# Stepwise mutation of a nanobody against a DUF2288 protein

The target is a DUF2288 domain-containing protein from Pseudomonadota, possibly a single domain of it: MTEPIELMRAKLNTETAKTDWAELRPFFAKGQLIKVDNRLDLVDVAAHIAADDTESVREWMMSGQLVKLDDKTALDWEERKPAIWTVVLAPWILVQERGH

The starting binder is a nanobody (VHH): QVQLQESGGGLVQAGGSLRLSCAASEHTDNALSMGWFRQAPGKEREFVAAIRLIYGRTYYADSVKGRFTISRDNAKRTQYLQMSSLKPEDTAVYYCAASPGYPRPNQGKEYEYWGQGTQVTVSS

This is the structural model for those sequences.
């Protein structure tokens, strides 16, 4: 049964975590990290994926705002070691660097 | 290039069960959506089942709900279609499909990768 987006968003908001790149590196190696553009609300995006809002998710992917984490970004994060916000949608992890 | 390979097809009596498998080459480990479609002789390809690999949501054609189950073993990078209570009208070539994106589940044209198909024949 599909939950309303508002309920899913509230639940996911409490499950958002600040995580160091070192903890995420193994998941990057498995291709399990999805980068969310800074201009999007991480929890909102996660809620729409969980609610299967196919049109919104497709639009974000086509515009490059929701993409598999690429090597360029991974190298940048390895070097700068920024704080990264995460939401787990197992087995994938949505990741976002706020204010960048 | 991405290569999908189906297996597990064959001949089975009505009421029986089969489990189809779809394995991808190492080059296809970025799929986010997978599906099964089937085509009987002289008919158009039709949707059977789909799964979102993020969050695990599943979809089924009405004709197979309650009888078929799609699942994914992420460690083996293999998806499965468990078919039970099979009927002669389930006879078809079954195709595995995958997409790195978010296709509408039942829109085959939106899936980028396809296998060559496996025959399922259900005798009465």
């Amino acid at each position: 049964m599909t939950e309303p987006i508002e309920l899913m968003r509230a639940k996911l908001n409490t499950e958002t975590a600040k995580t160091d790149w070192a903890e995420l590196r193994p998941f990057f190696a498995k291709g399990q990290l999805i980068k969310v553009d800074n201009r999007l609300d991480l929890v909102d995006v996660a809620a729409h994926i969980a609610a299967d809002d196919t049109e919104s998710v497709r639009e974000w992917m086509m515009s490059g705002q929701l993409v598999k984490l690429d090597d360029k970004t991974a190298l940048d994060w390895e070097e700068r070691k920024p704080a990264i916000w995460t939401v787990v949608l197992a087995p994938w992890i949505l990741v976002q660097e706020r204010g960048h | 290039q991405v290569q999908l390979q189906e297996s597990g097809g064959g001949l089975v009596q009505a009421g029986g069960s089969l489990r189809l498998s779809c394995a991808a080459s190492e080059h296809t480990d970025n799929a986010l959506s997978m599906g099964w479609f089937r085509q009987a002789p002289g008919k158009e390809r039709e949707f059977v089942a789909a799964i979102r690999l993020i969050y695990g949501r599943t979809y089924y054609a009405d004709s197979v709900k309650g009888r078929f189950t799609i699942s994914r073993d992420n460690a083996k990078r293999t998806q499965y279609l468990q078919m039970s209570s099979l009927k002669p009208e389930d006879t078809a070539v079954y195709y595995c499909a995958a997409s790195p994106g978010y296709p509408r589940p039942n829109q085959g044209k939106e899936y980028e990768y396809w296998g060559q198909g496996t025959q399922v024949t259900v005798s009465s």

Residues are numbered sequentially along each chain, without an antibody numbering scheme. All structures and binding changes described here come from computational prediction, and none has been measured.

The site on the target combines helices (Met8, Ile49, Ala50, Ala51, Thr54, Glu55, Val57, Arg58, Met61), strands (Ile34, Lys68, Leu89, Trp92) and loops (Asp52, Ala90, Pro91). The binder meets it with all three complementarity-determining regions (CDRs). CDR1 lies against Met61, Lys68 and Trp92, while CDR2 spans the nonpolar surface around Leu89 and the polar one around Asp52. CDR3 covers Val57 and Met61 and forms salt bridges with Glu55 and Arg58.

Each step makes one mutation in the incumbent, the best design so far, and is judged against it.

## Aspartate in place of Tyr55

The binder's Tyr55, in CDR2, packs against the target's Ala50 and Leu89. With aspartate here, the nanobody is predicted to bind more weakly, and the starting design remains the incumbent. No reliable pose emerges. A short, charged side chain is probably a poor substitute for a ring on this nonpolar surface.

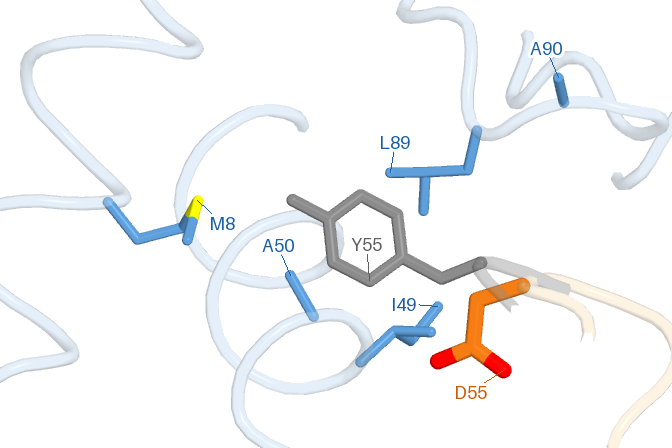
Aspartate in place of Tyr55, near the target's Ala50 and Leu89, with the old side chain in gray, the new one in orange and target residues in blue. Throughout, dashed lines are the polar contacts of just the one model drawn; a bond that most other predictions lack is treated as absent in the text.

## Leucine in place of Ile54

Next door, the binder's Ile54 rests on the target's Ile49, Leu89 and Trp92. Leucine is disfavored by the calculation, which cannot place the variant with confidence. The two side chains are equal in size and similarly hydrophobic but branch at different carbons, so shape seems to matter here.

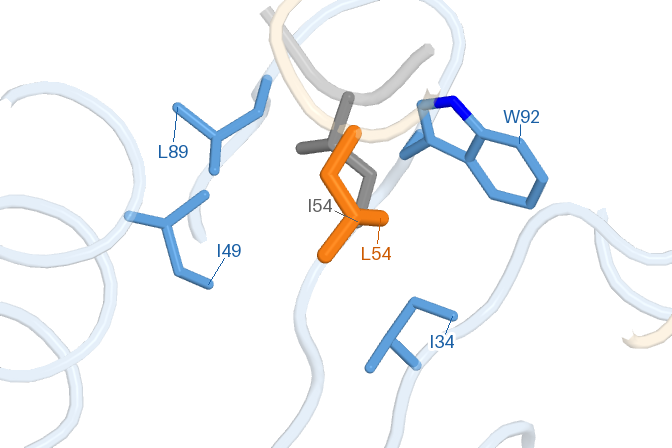
Leucine in place of Ile54, with the target's Ile34, Ile49, Leu89 and Trp92.

## Isoleucine in place of Tyr55

This step puts an aliphatic side chain where the binder's Tyr55 meets the target's Ala50 and Leu89. Predicted affinity falls, and the binding geometry is uncertain. Taken with the aspartate result, this suggests that hydrophobicity alone is insufficient and that tyrosine's flat ring or hydroxyl contributes.

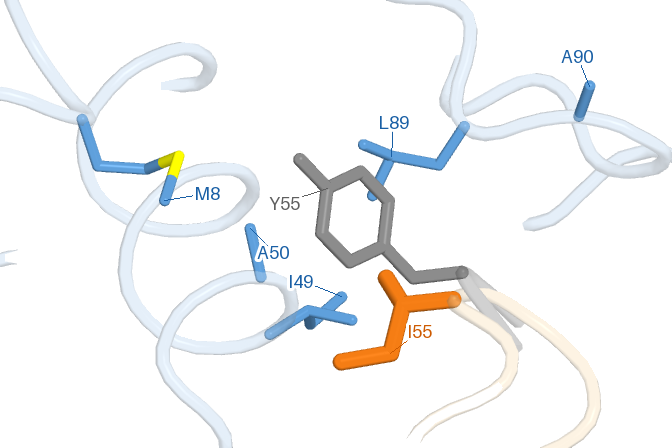
Isoleucine in place of Tyr55, beside the target's Ala50 and Leu89.

## Phenylalanine in place of Tyr102

In CDR3, the binder's Tyr102 lies on the target's Val57 and Met61, and phenylalanine removes only its hydroxyl. The predicted effect is negative, with no dependable pose. Since tyrosine shows no hydrogen bond to the target, its contacts do not explain the result.

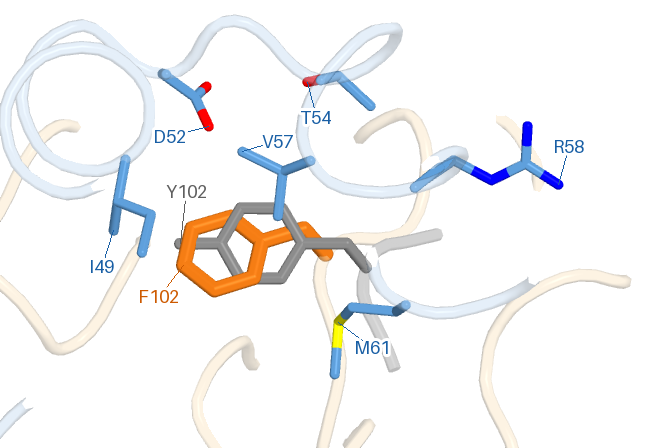
Phenylalanine in place of Tyr102, near the target's Val57 and Met61.

## Tryptophan in place of Tyr102

Tryptophan offers a larger ring system where the binder's Tyr102 touches the target's Val57 and Met61. The variant is predicted to bind more tightly and becomes the incumbent.

Trp102 keeps those contacts, extends to the target's Ile49, Thr54 and Arg58, and hydrogen-bonds to Asp52. Its broader coverage of the helical surface probably outweighs the packing lost elsewhere, where the binder's Asn30 leaves the target's Lys68 and the binder's Leu53 stops packing on Trp92.

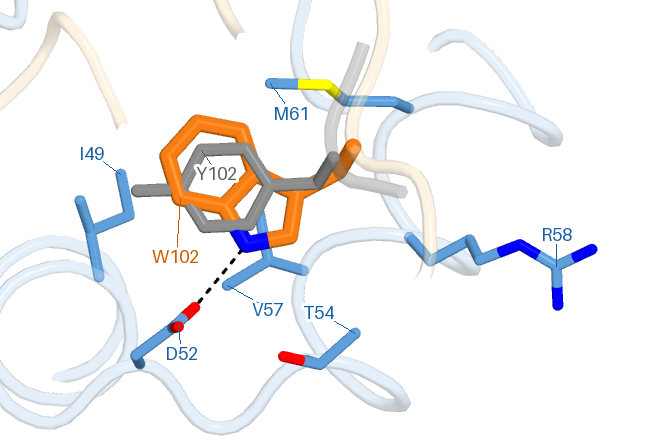
Tryptophan in place of Tyr102, among the target's Ile49, Asp52, Thr54, Val57, Arg58 and Met61.

## Isoleucine in place of Arg52

The binder's Arg52, in CDR2, packs against the target's Asp52, forms a salt bridge with it and hydrogen-bonds to the target's Thr54. With isoleucine, predicted affinity falls sharply and no trustworthy pose remains. A hydrocarbon side chain can make neither polar interaction, which probably leaves the target's carboxylate short of a partner.

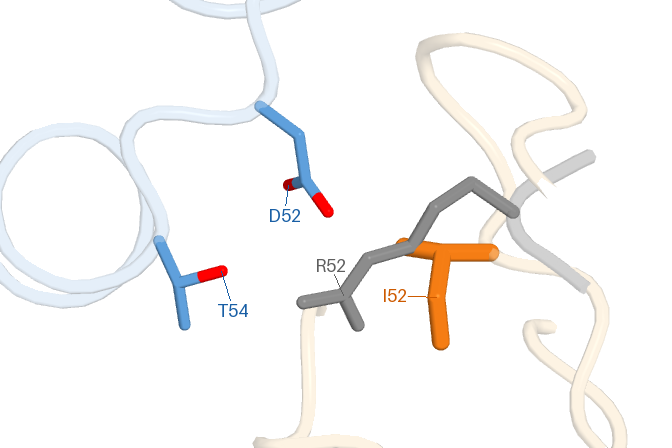
Isoleucine in place of Arg52, overlaid on the incumbent's pose beside the target's Asp52 and Thr54.

## Glutamine in place of Arg52

Glutamine presents a neutral amide where the binder's Arg52 bonds with the target's Asp52 and Thr54. It is strongly disfavored by the calculation, again without a reliable pose. Polarity alone appears inadequate, and both results point to arginine's charge, reach or both.

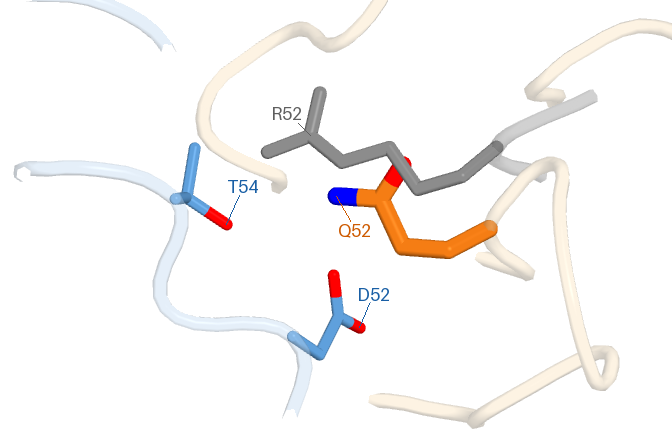
Glutamine in place of Arg52, with the target's Asp52 and Thr54.

## Asparagine in place of Arg57

In the incumbent, the binder's Arg57, also in CDR2, only brushes the target's Thr2, Ala50, Ala51 and Asp52. With asparagine, predicted affinity rises, and this mutation is carried forward alongside Trp102.

Asn57 hydrogen-bonds to the backbone of the target's Ile49 and Ala50 and packs against Asp52. The short amide seems to sit at the right distance for main-chain groups that the long arginine leaves unused.

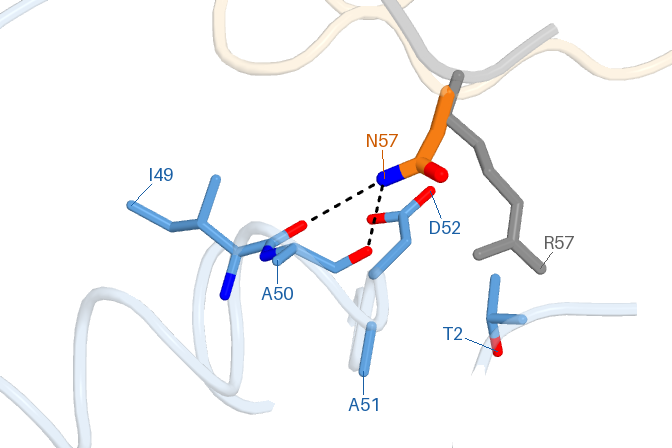
Asparagine in place of Arg57, near the target's Thr2, Ile49, Ala50, Ala51 and Asp52.

## Proline in place of Asn57

Proline now replaces the binder's Asn57, which bonds to the backbone of the target's Ile49 and Ala50 and touches Asp52. The predicted effect is large and negative. Pro57 still packs against Asp52, but the hydrogen bonds disappear. Proline has no donor to offer, and its ring may also strain the loop.

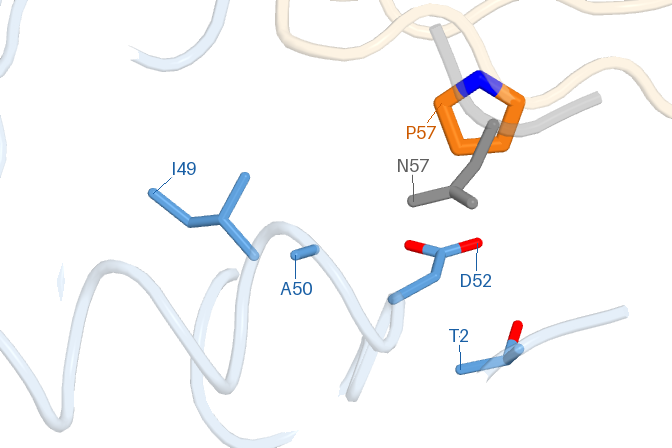
Proline in place of Asn57, with the target's Ile49, Ala50 and Asp52.

## Lysine in place of Asn57

Lysine brings length and positive charge to the position where the binder's Asn57 engages the target's Ile49, Ala50 and Asp52. This variant is predicted to bind much more weakly. Lys57 lies against Asp52 without a salt bridge and loses the backbone hydrogen bonds. As with arginine, a long cation appears to fit less well than a compact amide.

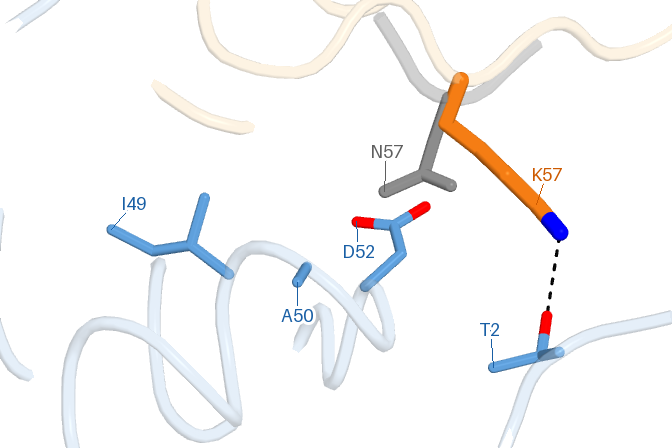
Lysine in place of Asn57, beside the target's Ile49, Ala50 and Asp52.

## Phenylalanine in place of Leu32

The binder's Leu32, in CDR1, packs against the target's Ile34, Met61 and Trp92. The calculation disfavors phenylalanine. Phe32 touches the same residues, so the contacts give no clear cause, although a rigid, larger ring may fit the space less comfortably.

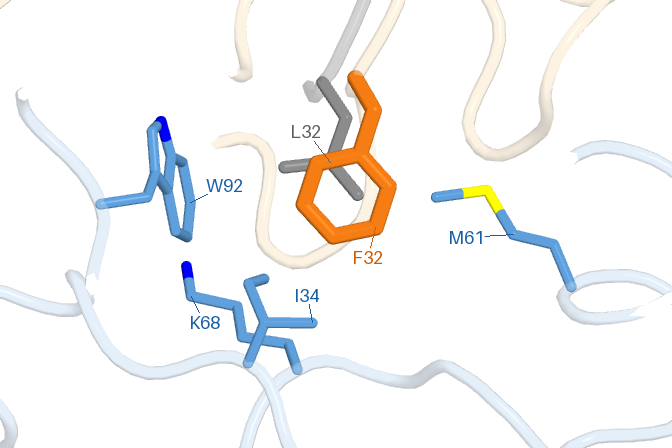
Phenylalanine in place of Leu32, near the target's Ile34, Met61, Lys68 and Trp92.

## Glycine in place of Leu32

Glycine removes the side chain through which the binder's Leu32 meets the target's Ile34, Met61 and Trp92. Predicted affinity falls. Gly32 makes no consistent contact with the target, presumably leaving this hydrophobic patch uncovered. Together, the two mutations suggest a preference for a medium-sized aliphatic residue.

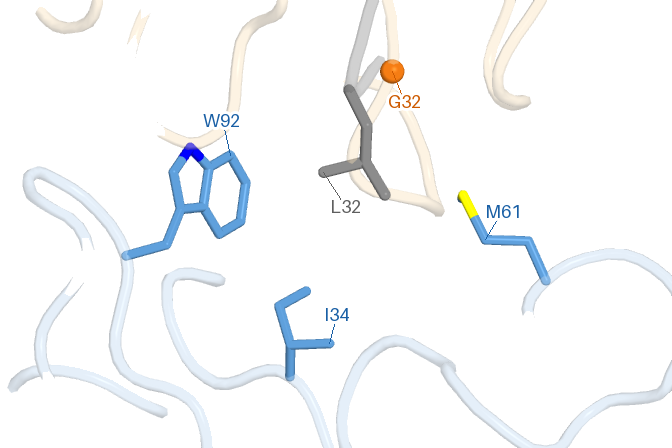
Glycine in place of Leu32, with the target's Ile34, Met61 and Trp92.

## Valine in place of Leu53

In the incumbent, the binder's Leu53, in CDR2, has a hydrogen bond involving backbone with the target's Trp92. The predicted effect of valine is negative. Val53 packs against Trp92, but the hydrogen bond is gone. Branching close to the main chain may shift the loop out of its preferred geometry.

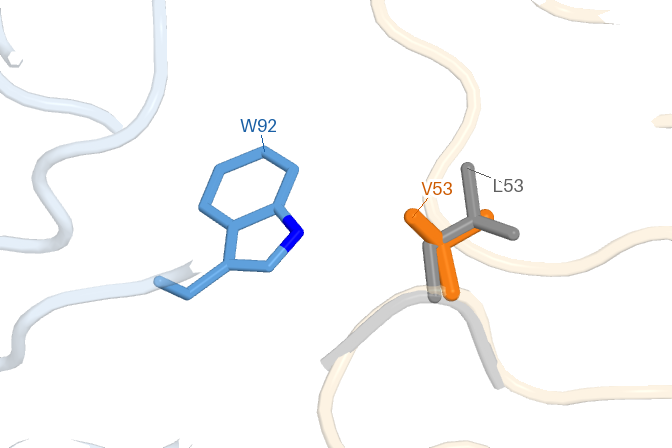
Valine in place of Leu53, beside the target's Trp92.

## Phenylalanine in place of Trp102

The binder's Trp102 covers the target's Ile49, Thr54, Val57, Arg58 and Met61 and hydrogen-bonds to Asp52. With phenylalanine, predicted affinity is essentially unchanged, and the incumbent keeps tryptophan.

Phe102 touches only Val57 and Met61, but the interface rearranges. The binder's Tyr55 gains a backbone-to-backbone hydrogen bond with the target's Ala90, and the binder's Arg72 also bonds to that backbone. Meanwhile, the binder's Leu53 loses its bond to Trp92, and the binder's Ile54 loses its packing on Ile34. These changes may offset one another. Phenylalanine was disfavored in the starting design, so its effect appears to depend on the surrounding sequence.

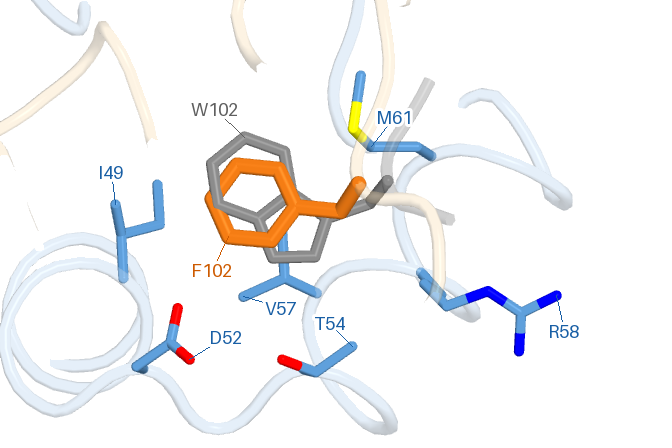
Phenylalanine in place of Trp102, among the target's Ile49, Asp52, Thr54, Val57, Arg58 and Met61.

## Tyrosine in place of Trp102

This step restores the starting residue where the binder's Trp102 spans the target's surface from Ile49 to Met61. The variant is predicted to bind more weakly. Tyr102 packs against Val57, Arg58 and Met61 but misses Ile49, Thr54 and the bond to Asp52. The smaller footprint is a plausible cause, though an incomplete one, since phenylalanine touches still less and matches tryptophan in this background.

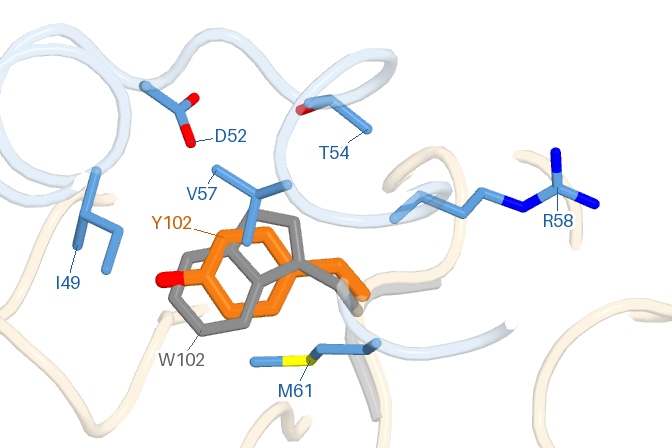
Tyrosine in place of Trp102, with the target's Ile49, Asp52, Thr54, Val57, Arg58 and Met61.

## Arginine in place of Tyr59

The binder's Tyr59, in CDR2, packs against the target's Asp52 and hydrogen-bonds to it. Arginine is favored by the calculation, and the variant becomes the incumbent, retaining Asn57 and Trp102.

Arg59 forms a salt bridge with Asp52 and a hydrogen bond to its backbone. The likely advantage is a charged partner for the carboxylate, in addition to the binder's Arg52, from a position that lets it reach the main chain too.

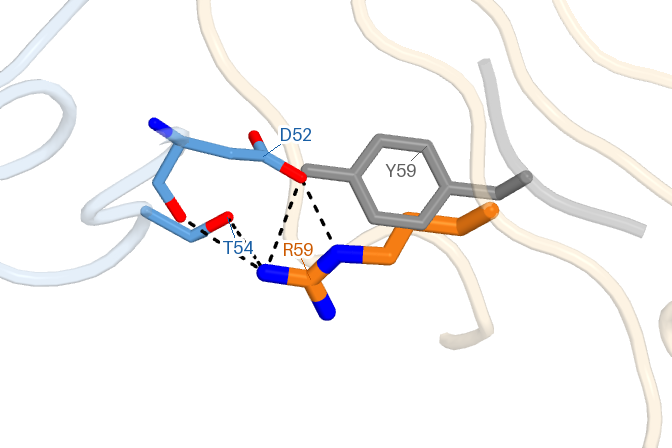
Arginine in place of Tyr59, near the target's Asp52 and Thr54.

## Proline in place of Leu53

The binder's Leu53 now only grazes the target's Pro91 and Trp92. With proline, predicted affinity falls. Pro53 touches the same residues just as lightly, but the binder's Leu32 loses its packing on Met61 and Trp92, while the binder's Ala31 comes to rest on Trp92. Like valine, proline restricts the backbone, and here the effect may spread to CDR1.

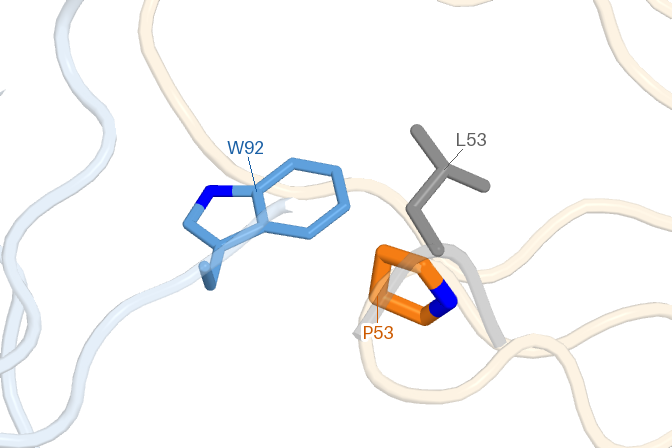
Proline in place of Leu53, beside the target's Trp92.

## Glutamine in place of Gly101

The binder's Gly101, in CDR3, makes only glancing contact with the target's Met61. The predicted effect of glutamine is neutral, so the incumbent stands. Gln101 is no more engaged with Met61, suggesting that the added side chain finds little to interact with.

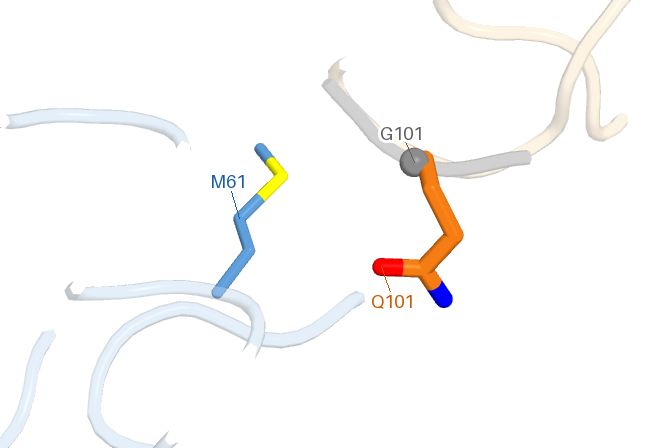
Glutamine in place of Gly101, near the target's Met61.

## The resulting design

The best design overall carries tryptophan in place of Tyr102, asparagine in place of Arg57 and arginine in place of Tyr59. It is predicted to bind far more tightly than the starting nanobody, and its interface is modelled with confidence.

Its sequence is: QVQLQESGGGLVQAGGSLRLSCAASEHTDNALSMGWFRQAPGKEREFVAAIRLIYGNTRYADSVKGRFTISRDNAKRTQYLQMSSLKPEDTAVYYCAASPGWPRPNQGKEYEYWGQGTQVTVSS

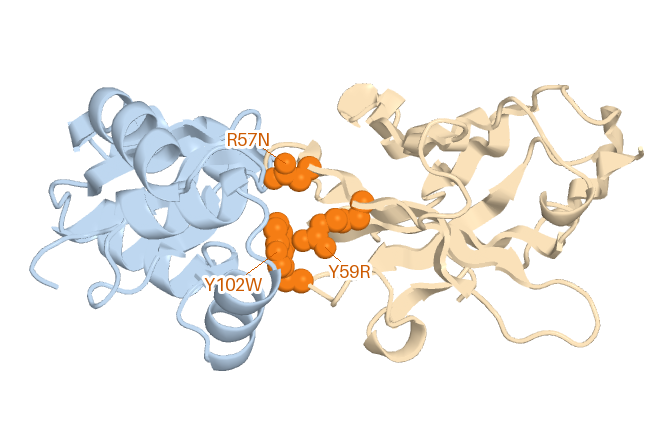
The whole final complex, with the target in pale blue, the binder in pale orange and the side chains that differ from the start as orange spheres.

## What the target wants from a binder

The predictions favor a polar network centered on the target's Asp52. The binder's Arg52 and Arg59 form salt bridges with it, and Arg52 also hydrogen-bonds to the target's Thr54. Binder position 57 is best served by a short amide that reaches the backbone of the target's Ile49 and Ala50.

On the nonpolar surface, the predictions favor closely matched shapes. The binder's Leu32 suits the target's Ile34, Met61 and Trp92, its Ile54 suits Ile34, Ile49, Leu89 and Trp92, and its Tyr55 suits Ala50 and Leu89. At binder position 102, tryptophan gives broad coverage of the helical face, although it no longer shows the bond to Asp52 in the final model, and phenylalanine matches it in one background. The binder's Arg104 and Glu110 pair with the target's Glu55 and Arg58, respectively, and Arg104 also lies close to the like-charged Arg58. Neither binder residue is mutated, so their contributions remain untested.

The predictions argue most strongly against removing the charge of the binder's Arg52 or placing proline or lysine at position 57. They also disfavor a much larger or smaller residue at 32, valine or proline at 53, and the loss of the ring at 55. Even a conservative exchange, such as leucine in place of Ile54, can lower predicted affinity.